Reshaping a minibinder for a Dyadobacter DUF6933 protein

The target was a DUF6933 domain-containing protein from Dyadobacter.

Target sequence: MVQINCTQKLAKFVKNGINNGLPRTDHDWSAHLFFISGRKCIIFVHKKTLYTVMLFDIFKKDMTHISRLFLEAYIHQLKSDNILGSHEALIRDLNKEIKLVSTDNDRKTLGAINNIVSILQGATATGEFADLESIRNFASEQVNKMPWQALDYGCSKNRMSQMLSLISGKTVSLL

Starting minibinder: MTEKEKGKIKYIDWKIKQLEYDLQKYLKKNYKDFKFDGFEADLKKASKEDPSIDEIIKKYKKKKDDLLEAKKILEKNS

Structure prediction before any mutation:
Amino acid sequence: MVQINCTQKLAKFVKNGINNGLPRTDHDWSAHLFFISGRKCIIFVHKKTLYTVMLFDIFKKDMTHISRLFLEAYIHQLKSDNILGSHEALIRDLNKEIKLVSTDNDRKTLGAINNIVSILQGATATGEFADLESIRNFASEQVNKMPWQALDYGCSKNRMSQMLSLISGKTVSLL
Amino acid sequence: MTEKEKGKIKYIDWKIKQLEYDLQKYLKKNYKDFKFDGFEADLKKASKEDPSIDEIIKKYKKKKDDLLEAKKILEKNS
């Protein structure tokens, strides 16, 4: 079971999808709705690793399928970071049941969300990115390589890679 | 240089980039008709149009300089 703890802003848009909270697992996420150039975007940050998955340019009709959209974006991001490997079946099994729940006010992931959203909105303001696709590519390439104090200045990509290898019974060499 | 020290240097680089993005976001919000021609040129133009922004620019430069000095110290000690 995977829980996605939604901020109030996101929960407002996910009408009939918000459930009561359950006991925490190692596979839970925090999620938030934000805007780039007036377009709805959703950021998901993994609680244990700070690994980040984003959906850009979301329409109201997409809100009924957020769990499916999240999982496909998560798999895609793992591919883009070259850490998916042979783990796709494992990831799909771990995420076969996803519940959207109200926020548990996890300071670590909410702090990370605020930092990342601020960077992306600032990058949009520079004018150096021609369109939303360029911002999406920047985020996909850079965000999971950011160092975090909470990760002892390591990055979320490496922590997610380590977690996936431990779950699959493989040891991943540190870079 | 240790992996932790490399991470700290990269963290400083990201903090500097964040300072730049935050200031550019502020300029775009507060000077909507302002045509942007590159970060440094934009700062000079904004200062000419509205001298009250000079204190914001000064704070940015101070924070950036402090981060650059911290980076130099980490690079020298490795």
């Amino acid at each position: 079971m995977v829980q996605i703890n939604c901020t109030q802003k996101l929960a407002k848009f996910v009408k009939n999808g918000i459930n009561n909270g359950l006991p925490r697992t190692d596979h839970d996420w925090s999620a938030h709705l934000f805007f780039i150039s007036g377009r709805k975007c959703i950021i998901f940050v993994h609680k244990k690793t700070l690994y980040t998955v984003m959906l850009f340019d979301i329409f109201k009709k997409d809100m009924t399928h957020i769990s499916r959209l999240f999982l496909e974006a998560y798999i895609h991001q793992l591919k883009s970071d070259n850490i998916l490997g042979s783990h796709e079946a494992l990831i799909r099994d771990l995420n076969k049941e996803i519940k959207l729940v109200s926020t548990d006010n996890d300071r670590k992931t909410l702090g990370a969300i605020n930092n990342i959203v601020s960077i992306l909105q600032g990058a949009t303001a520079t004018g150096e990115f021609a369109d939303l696709e360029s911002i999406r590519n920047f985020a996909s390439e850079q965000v999971n390589k950011m160092p975090w104090q909470a990760l002892d200045y390591g990055c979320s990509k490496n922590r997610m890679s380590q977690m996936l290898s431990l779950i699959s019974g493989k040891t991943v060499s540190l870079l | 240089m240790t992996e932790k020290e490399k991470g700290k240097i990269k963290y400083i680089d990201w903090k500097i980039k964040q300072l730049e993005y935050d200031l550019q976001k502020y300029l775009k919000k507060n000077y909507k008709d302002f045509k942007f021609d590159g970060f440094e040129a934009d700062l000079k133009k904004a200062s000419k149009e509205d001298p009250s922004i000079d204190e914001i620019i000064k704070k940015y430069k101070k924070k950036k300089d402090d981060l650059l000095e911290a980076k130099k110290i980490l690079e020298k000690n490795s």

All the structures and binding effects described here were computed, and none was measured.

Carrying Tyr21Leu, Gln24Glu and Lys28Pro, the first mutant probably bound no differently from its parent, the starting design. On the binder's first helix, Tyr21 had lain against the target's Ile119, Gly122, Ala123 and Thr126, with Gln24 on Thr126 and Lys28 on Ala125. The mutant docked differently: Leu21 only grazed the target's Lys145 and Pro147, and the other two made no lasting contact. The parent, always the best design so far, was kept.

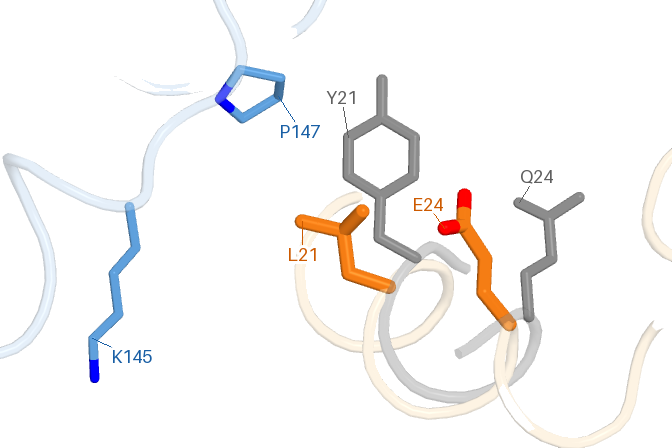
Tyr21Leu and Gln24Glu near the target's Lys145 and Pro147, with the old binder laid onto the new pose, old side chains gray, new ones orange and target residues blue. These views use one predicted model apiece and draw its polar contacts as dashes; the text follows the consensus of the predictions, so the two can differ.

Given Glu3Asp, Lys8Phe and Gln24Glu, the next mutant was expected to fall far short of the parent in binding. All three sat on the first helix, where Glu3 had brushed the target's Leu175, Lys8 had rested on Tyr153 and Gln24 on Thr126. The mutant could not be placed reliably on the target, and the blame could not be divided among the replacements.

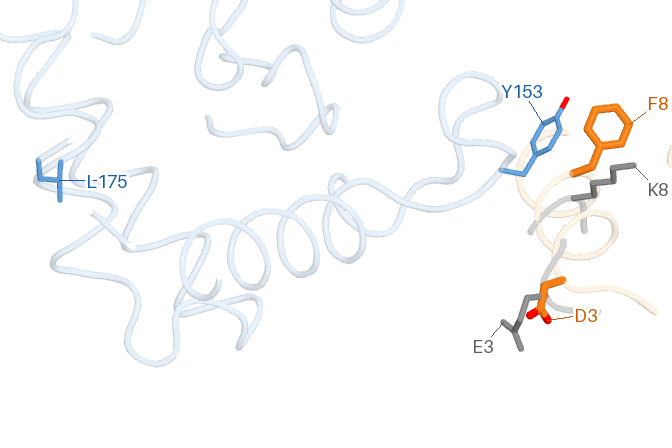
Lys8Phe and Glu3Asp with the target's Tyr153 and Leu175.

With Lys8Glu applied alone, binding was presumably reduced. The contact with the target's Tyr153 gave way to an uncertain docking. Lysine can lay its long chain and positive tip against an aromatic ring, so the shorter, negative glutamate may have been a poor partner for this tyrosine.

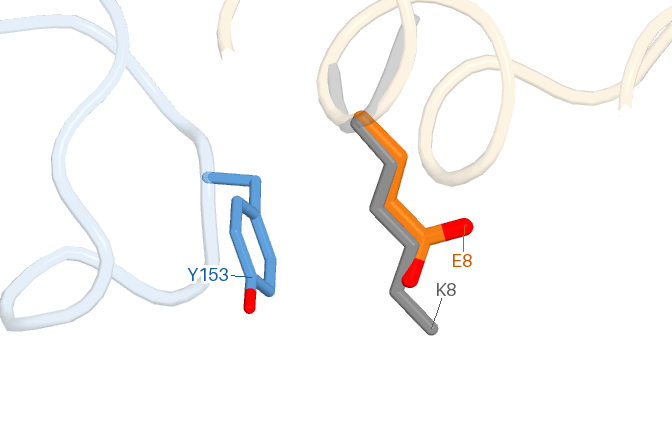
Lys8Glu beside the target's Tyr153, with the mutant laid onto the parent's pose.

Once Gln18Thr was introduced, binding was expected to stay about level with the parent's. Midway along the first helix, Gln18 had hydrogen-bonded to the target's Asn115 and leaned on Ile119. The shorter threonine held no steady contact, and the binder adopted another pose. The contacts did not explain why this cost so little, and Gln18 stayed.

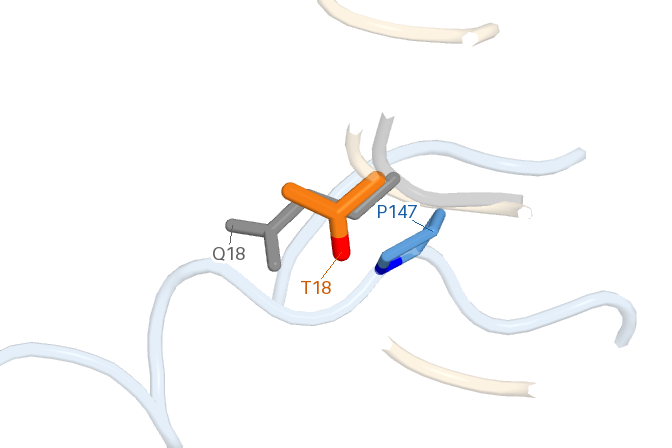
Gln18Thr and the target's Pro147, with the old binder laid onto the new pose.

In silico, Gln18Gly, Tyr21Asn and Leu43Ile together lowered affinity, leaving no dependable pose. Leu43, on the binder's second helix, had made no steady target contact, whereas Gln18 and Tyr21 had covered the target helix from Asn115 to Thr126. Removing one side chain and shrinking the other plausibly left that surface bare, although none of the three replacements was tested separately.

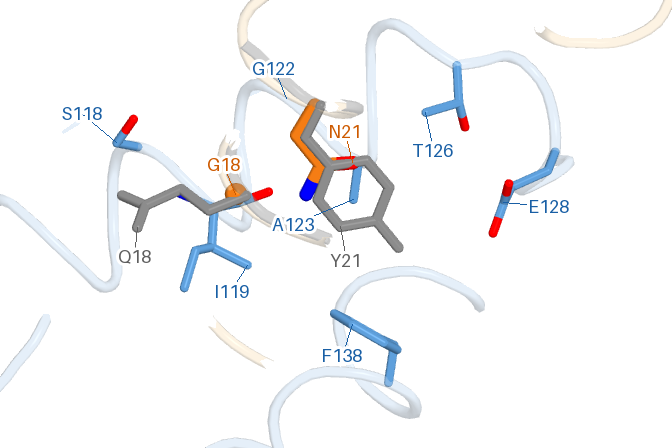
Tyr21Asn and Gln18Gly facing target residues including Ser118, Ile119, Gly122 and Thr126, with the mutant laid onto the parent's pose.

Judged against the parent, Gln18His conferred improved predicted binding. Histidine gave up glutamine's hydrogen bond to the target's Asn115 and made one to Ser118, while fitting against Asn115, Ser118 and Ile119. Its ring offers both a flat face and polar nitrogens, which probably suited this partly polar, partly greasy patch. This mutant became the parent.

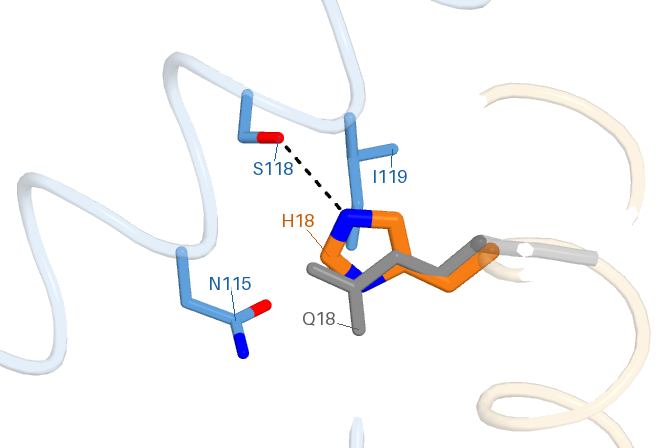
Gln18His with the target's Asn115, Ser118 and Ile119.

Carrying Lys4Arg, Lys10Ile and Lys25Gln, the binder was probably far weaker than its new parent. Along the first helix, Lys4 had formed a salt bridge with the target's Asp152, Lys10 had hydrogen-bonded to the backbone of Lys145 and touched Pro147, and Lys25 had skimmed Gln121 and Ala125. No convincing complex emerged. Arginine keeps the charge needed for the salt bridge, while isoleucine cannot make lysine's hydrogen bond, but the responsible change remained unknown.

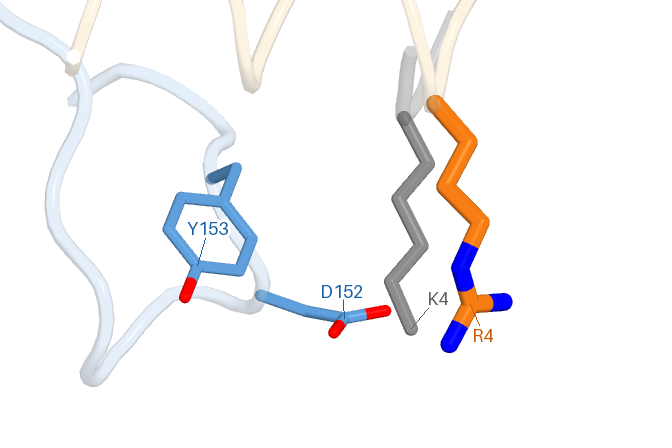
Lys4Arg near the target's Asp152 and Tyr153, with the mutant laid onto the parent's pose.

Given Tyr11Met, the mutant was expected to bind much less well than the parent. Tyr11, on the first helix, had nestled against Pro147 and Tyr153 in a target loop, and with methionine the docking became unreliable. Aromatic rings pack well against proline and against each other, so in this parent a flexible chain may have been too little to hold the loop.

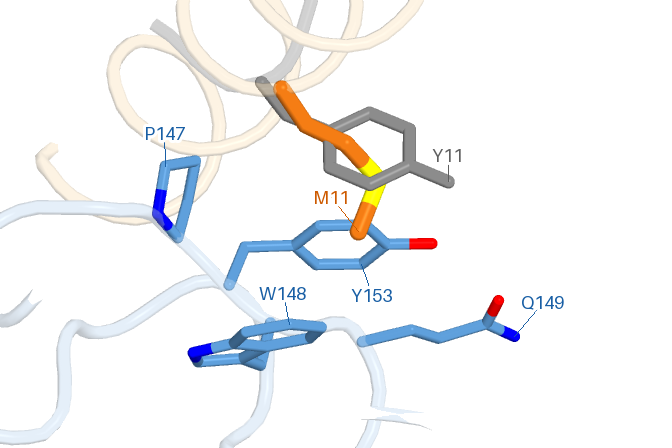
Tyr11Met with the target's Pro147, Trp148, Gln149 and Tyr153.

With Lys17Ile, Tyr21Ile and Phe36Tyr applied, binding was presumably weakened. Lys17, on the first helix, had only just reached the target's Glu128, and Phe36, in the following loop, had joined Tyr21 at the target's Thr126 while also touching Ala125. In the mutant's altered pose, both isoleucines met the target's Pro147 and Tyr36 had no stable partner. The new greasy contacts apparently did not repay the loss of the old ones.

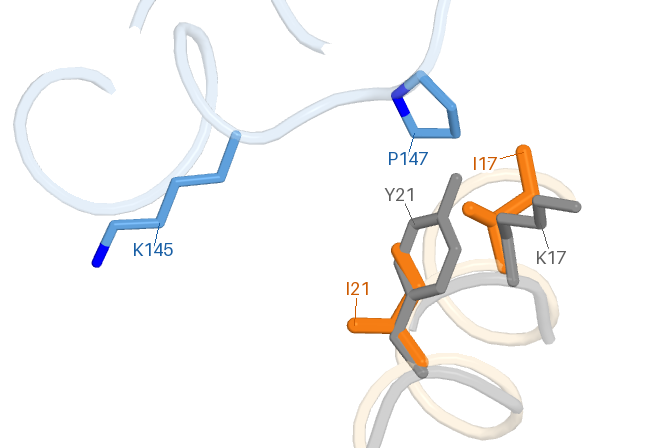
Tyr21Ile and Lys17Ile near the target's Lys145 and Pro147, with the old binder laid onto the new pose.

Once Lys10Trp was in place, binding was expected to decrease sharply relative to the parent. Lysine's hydrogen bond to the backbone of the target's Lys145 and its contact with Pro147 were succeeded by no trustworthy pose at all. The large, rigid ring may have been hard to accommodate so close to the target loop.

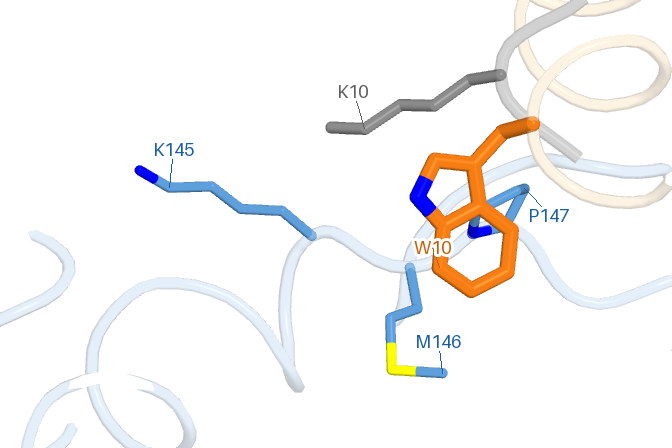
Lys10Trp beside the target's Lys145, Met146 and Pro147.

In silico, Tyr11Asp, Lys28Arg and Phe36Asn lowered affinity, and the binder's position became uncertain. Tyr11 had contacted the target's Pro147 and Tyr153, Lys28 its Ala125, and Phe36 its Ala125 and Thr126. Trading two aromatic rings for short polar groups probably removed useful packing at both ends of the interface, though the individual effects could not be separated.

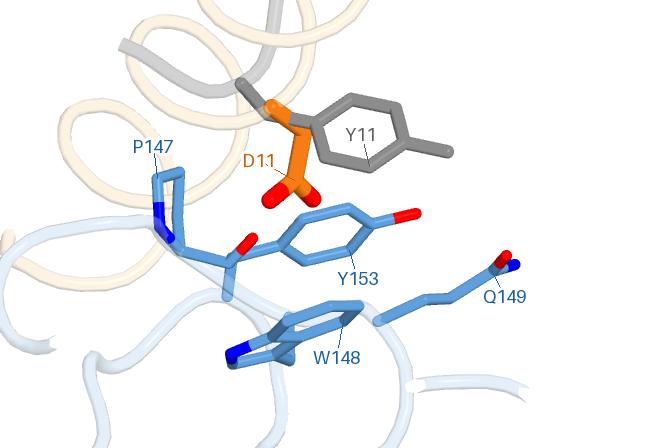
Tyr11Asp near the target's Pro147, Trp148, Gln149 and Tyr153, with the mutant laid onto the parent's pose.

Judged against the parent, Gln24His conferred diminished predicted binding. Gln24 had rested on the target's Thr126, but histidine found no lasting contact and the binder shifted to a different pose. A stiff ring may have been less able than a flexible chain to settle against that threonine.

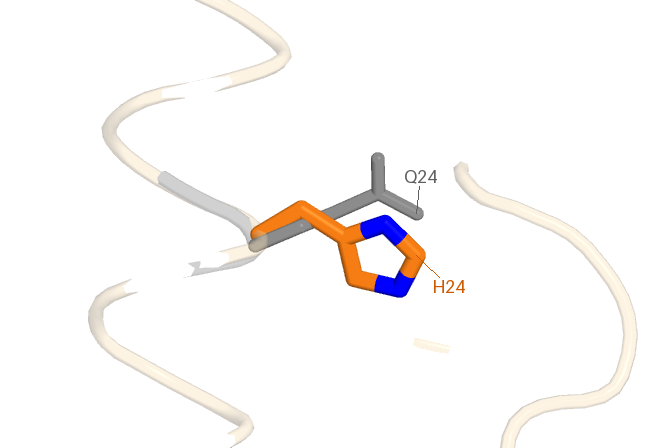
Gln24His, with the old binder laid onto the new pose and no target residue close enough to draw.

Carrying Trp14Leu, the mutant was probably a weaker binder than the parent. From the middle of the first helix, Trp14 had spanned the target's Ile119, Phe138, Gln142, Met146 and Pro147. Leucine reached only Ile119 and Met146, and the binder's His18 also lost its hydrogen bond to the target's Ser118. Being hydrophobic was apparently not enough here: the site seemed to need tryptophan's breadth.

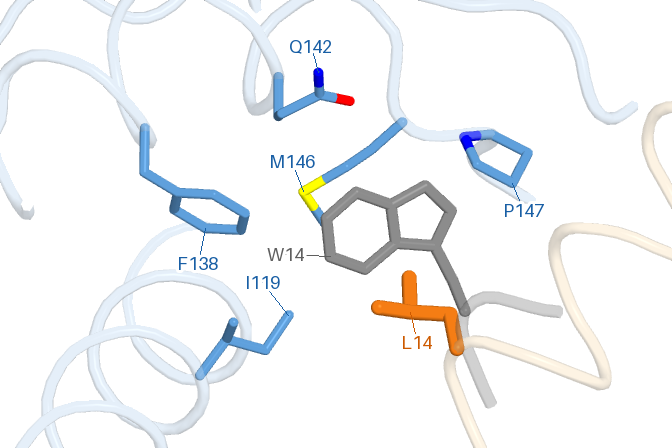
Trp14Leu with the target's Ile119, Phe138, Gln142, Met146 and Pro147.

Given Gln24Met, the mutant was expected to surpass the parent in binding. Both side chains lay on the target's Thr126, so a new partner did not explain the gain. Methionine is flexible like glutamine but nonpolar, and may have sat more comfortably against the threonine's methyl group. Met24 was carried forward.

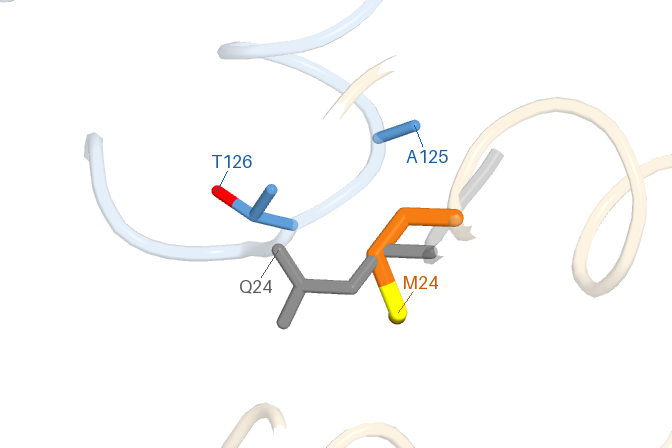
Gln24Met beside the target's Ala125 and Thr126.

With Lys10Asp, Tyr11Met and Phe36Val applied, binding was presumably enhanced. Asp10 kept the contact with the target's Pro147 but lost the backbone hydrogen bond to Lys145. Met11 retained tyrosine's partners, Pro147 and Tyr153, and added the target's Trp148 and Gln149. Val36 settled on the target's Thr126, which Phe36 had only grazed in this parent. Elsewhere, the binder's Glu3 gained a hydrogen bond to the target's Asn158, while its Tyr21 and Asp22 lost theirs to Glu128 and Ser118.

All three replacements passed into the new parent. Since Tyr11Met alone had fared badly before Met24 arrived, methionine's fit along the target loop apparently depended on the rest of the binder.

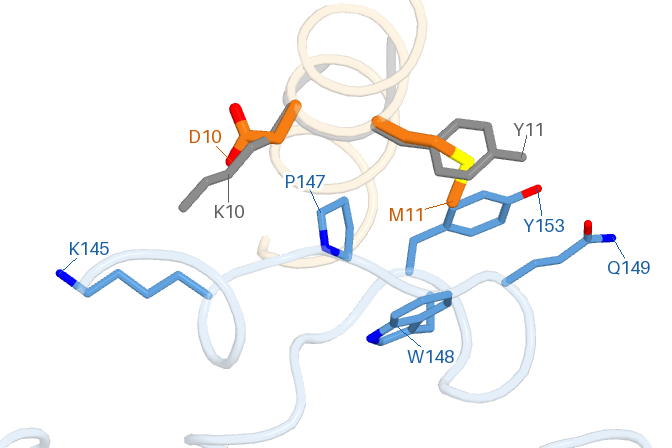
Tyr11Met and Lys10Asp with the target's Lys145, Pro147, Trp148, Gln149 and Tyr153.

Once Ile53Leu was made, binding was expected to stay roughly level with the parent's. Neither side chain at this position on the third helix engaged the target, as might be expected of a mild swap with little effect. The binder's Tyr21 regained its hydrogen bond to the target's Glu128, but without a clear benefit, and the parent was retained.

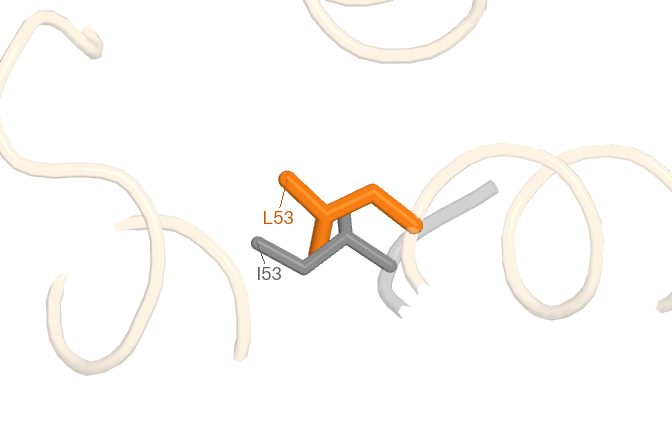
Ile53Leu, with no target residue close enough to draw.

In silico, Leu23Phe, Asp37Glu and Lys44Ser left affinity essentially unaltered. These binder positions lay on the first helix, the following loop and the second helix, respectively. None held a steady contact with the target before or after, which probably accounted for the flat result. The mutant was not adopted.

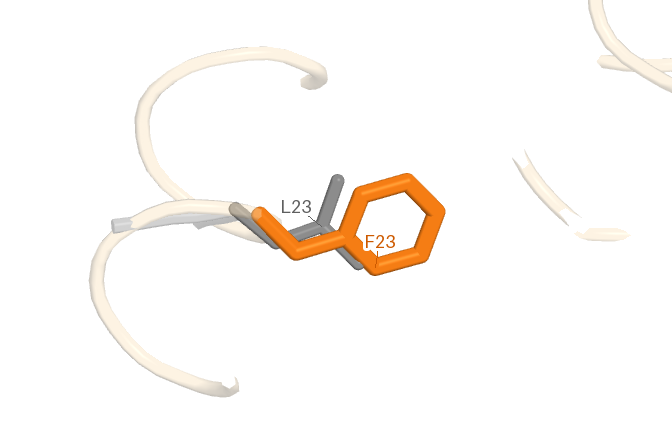
Leu23Phe, with no target residue close enough to draw.

Judged against the parent, Leu23Phe, Lys28Ile and Asp37Glu conferred improved predicted binding. Phe23 and Glu37 again stayed off the target, and Ile28 merely brushed the target's Ala125, on which lysine had rested. The binder's Tyr21, however, now both touched and hydrogen-bonded to the target's Glu128. That bond had also appeared with Ile53Leu without a gain, so the contacts explained little. Comparison with the preceding mutant hinted at Ile28, but the two also differed at position 44. All three replacements were kept.

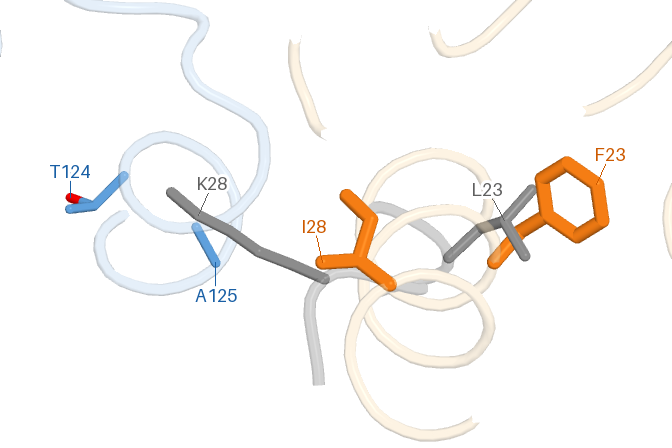
Lys28Ile and Leu23Phe with the target's Thr124 and Ala125.

That mutant was the best design overall, with a confidently modelled interface and far better predicted binding than the start. It carried Lys10Asp, Tyr11Met, Gln18His, Leu23Phe, Gln24Met, Lys28Ile, Phe36Val and Asp37Glu.

Final sequence: MTEKEKGKIDMIDWKIKHLEYDFMKYLIKNYKDFKVEGFEADLKKASKEDPSIDEIIKKYKKKKDDLLEAKKILEKNS

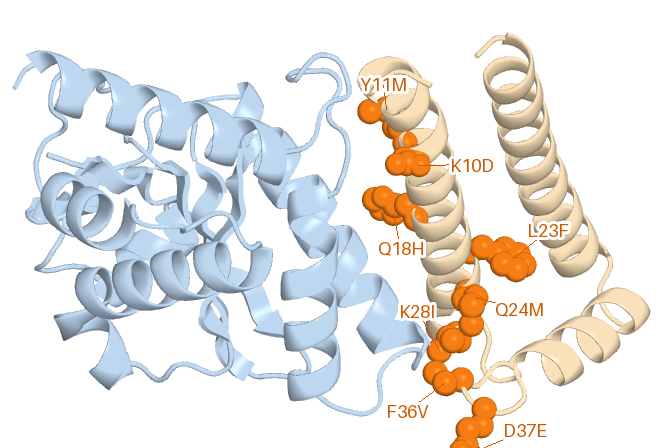
The final complex, with the target pale blue, the binder pale orange and side chains that differ from the start shown as orange spheres.

For this target, the predictions favored one long binder helix with a broad aromatic anchor, Trp14, over the target's Ile119, Phe138, Gln142 and Met146. Next to it, they favored histidine at binder position 18, to pack on the target's Ile119 and hydrogen-bond to Ser118, and flexible, nonpolar methionine at 24, against Thr126. The binder's Tyr21 covered the target helix between them and reached Glu128, while Val36 added a small hydrophobic contact with Thr126.

Toward the helix's start, the favored design paired opposite charges, with its Glu3 on the target's Arg159 and its Lys4 on Asp152, and laid Lys8 against Tyr153. Binder position 11 covered the target's Pro147 and Tyr153 with tyrosine or, in the company of Asp10, Met24 and Val36, with methionine.

The predictions argued against glutamate at binder position 8, tryptophan at 10, shrinking Trp14 to leucine, histidine at 24, and Met11 without its accompanying changes. Every mutant that gave up Tyr21 also lost the original pose, although always alongside other replacements, so the predictions favored keeping that ring as well.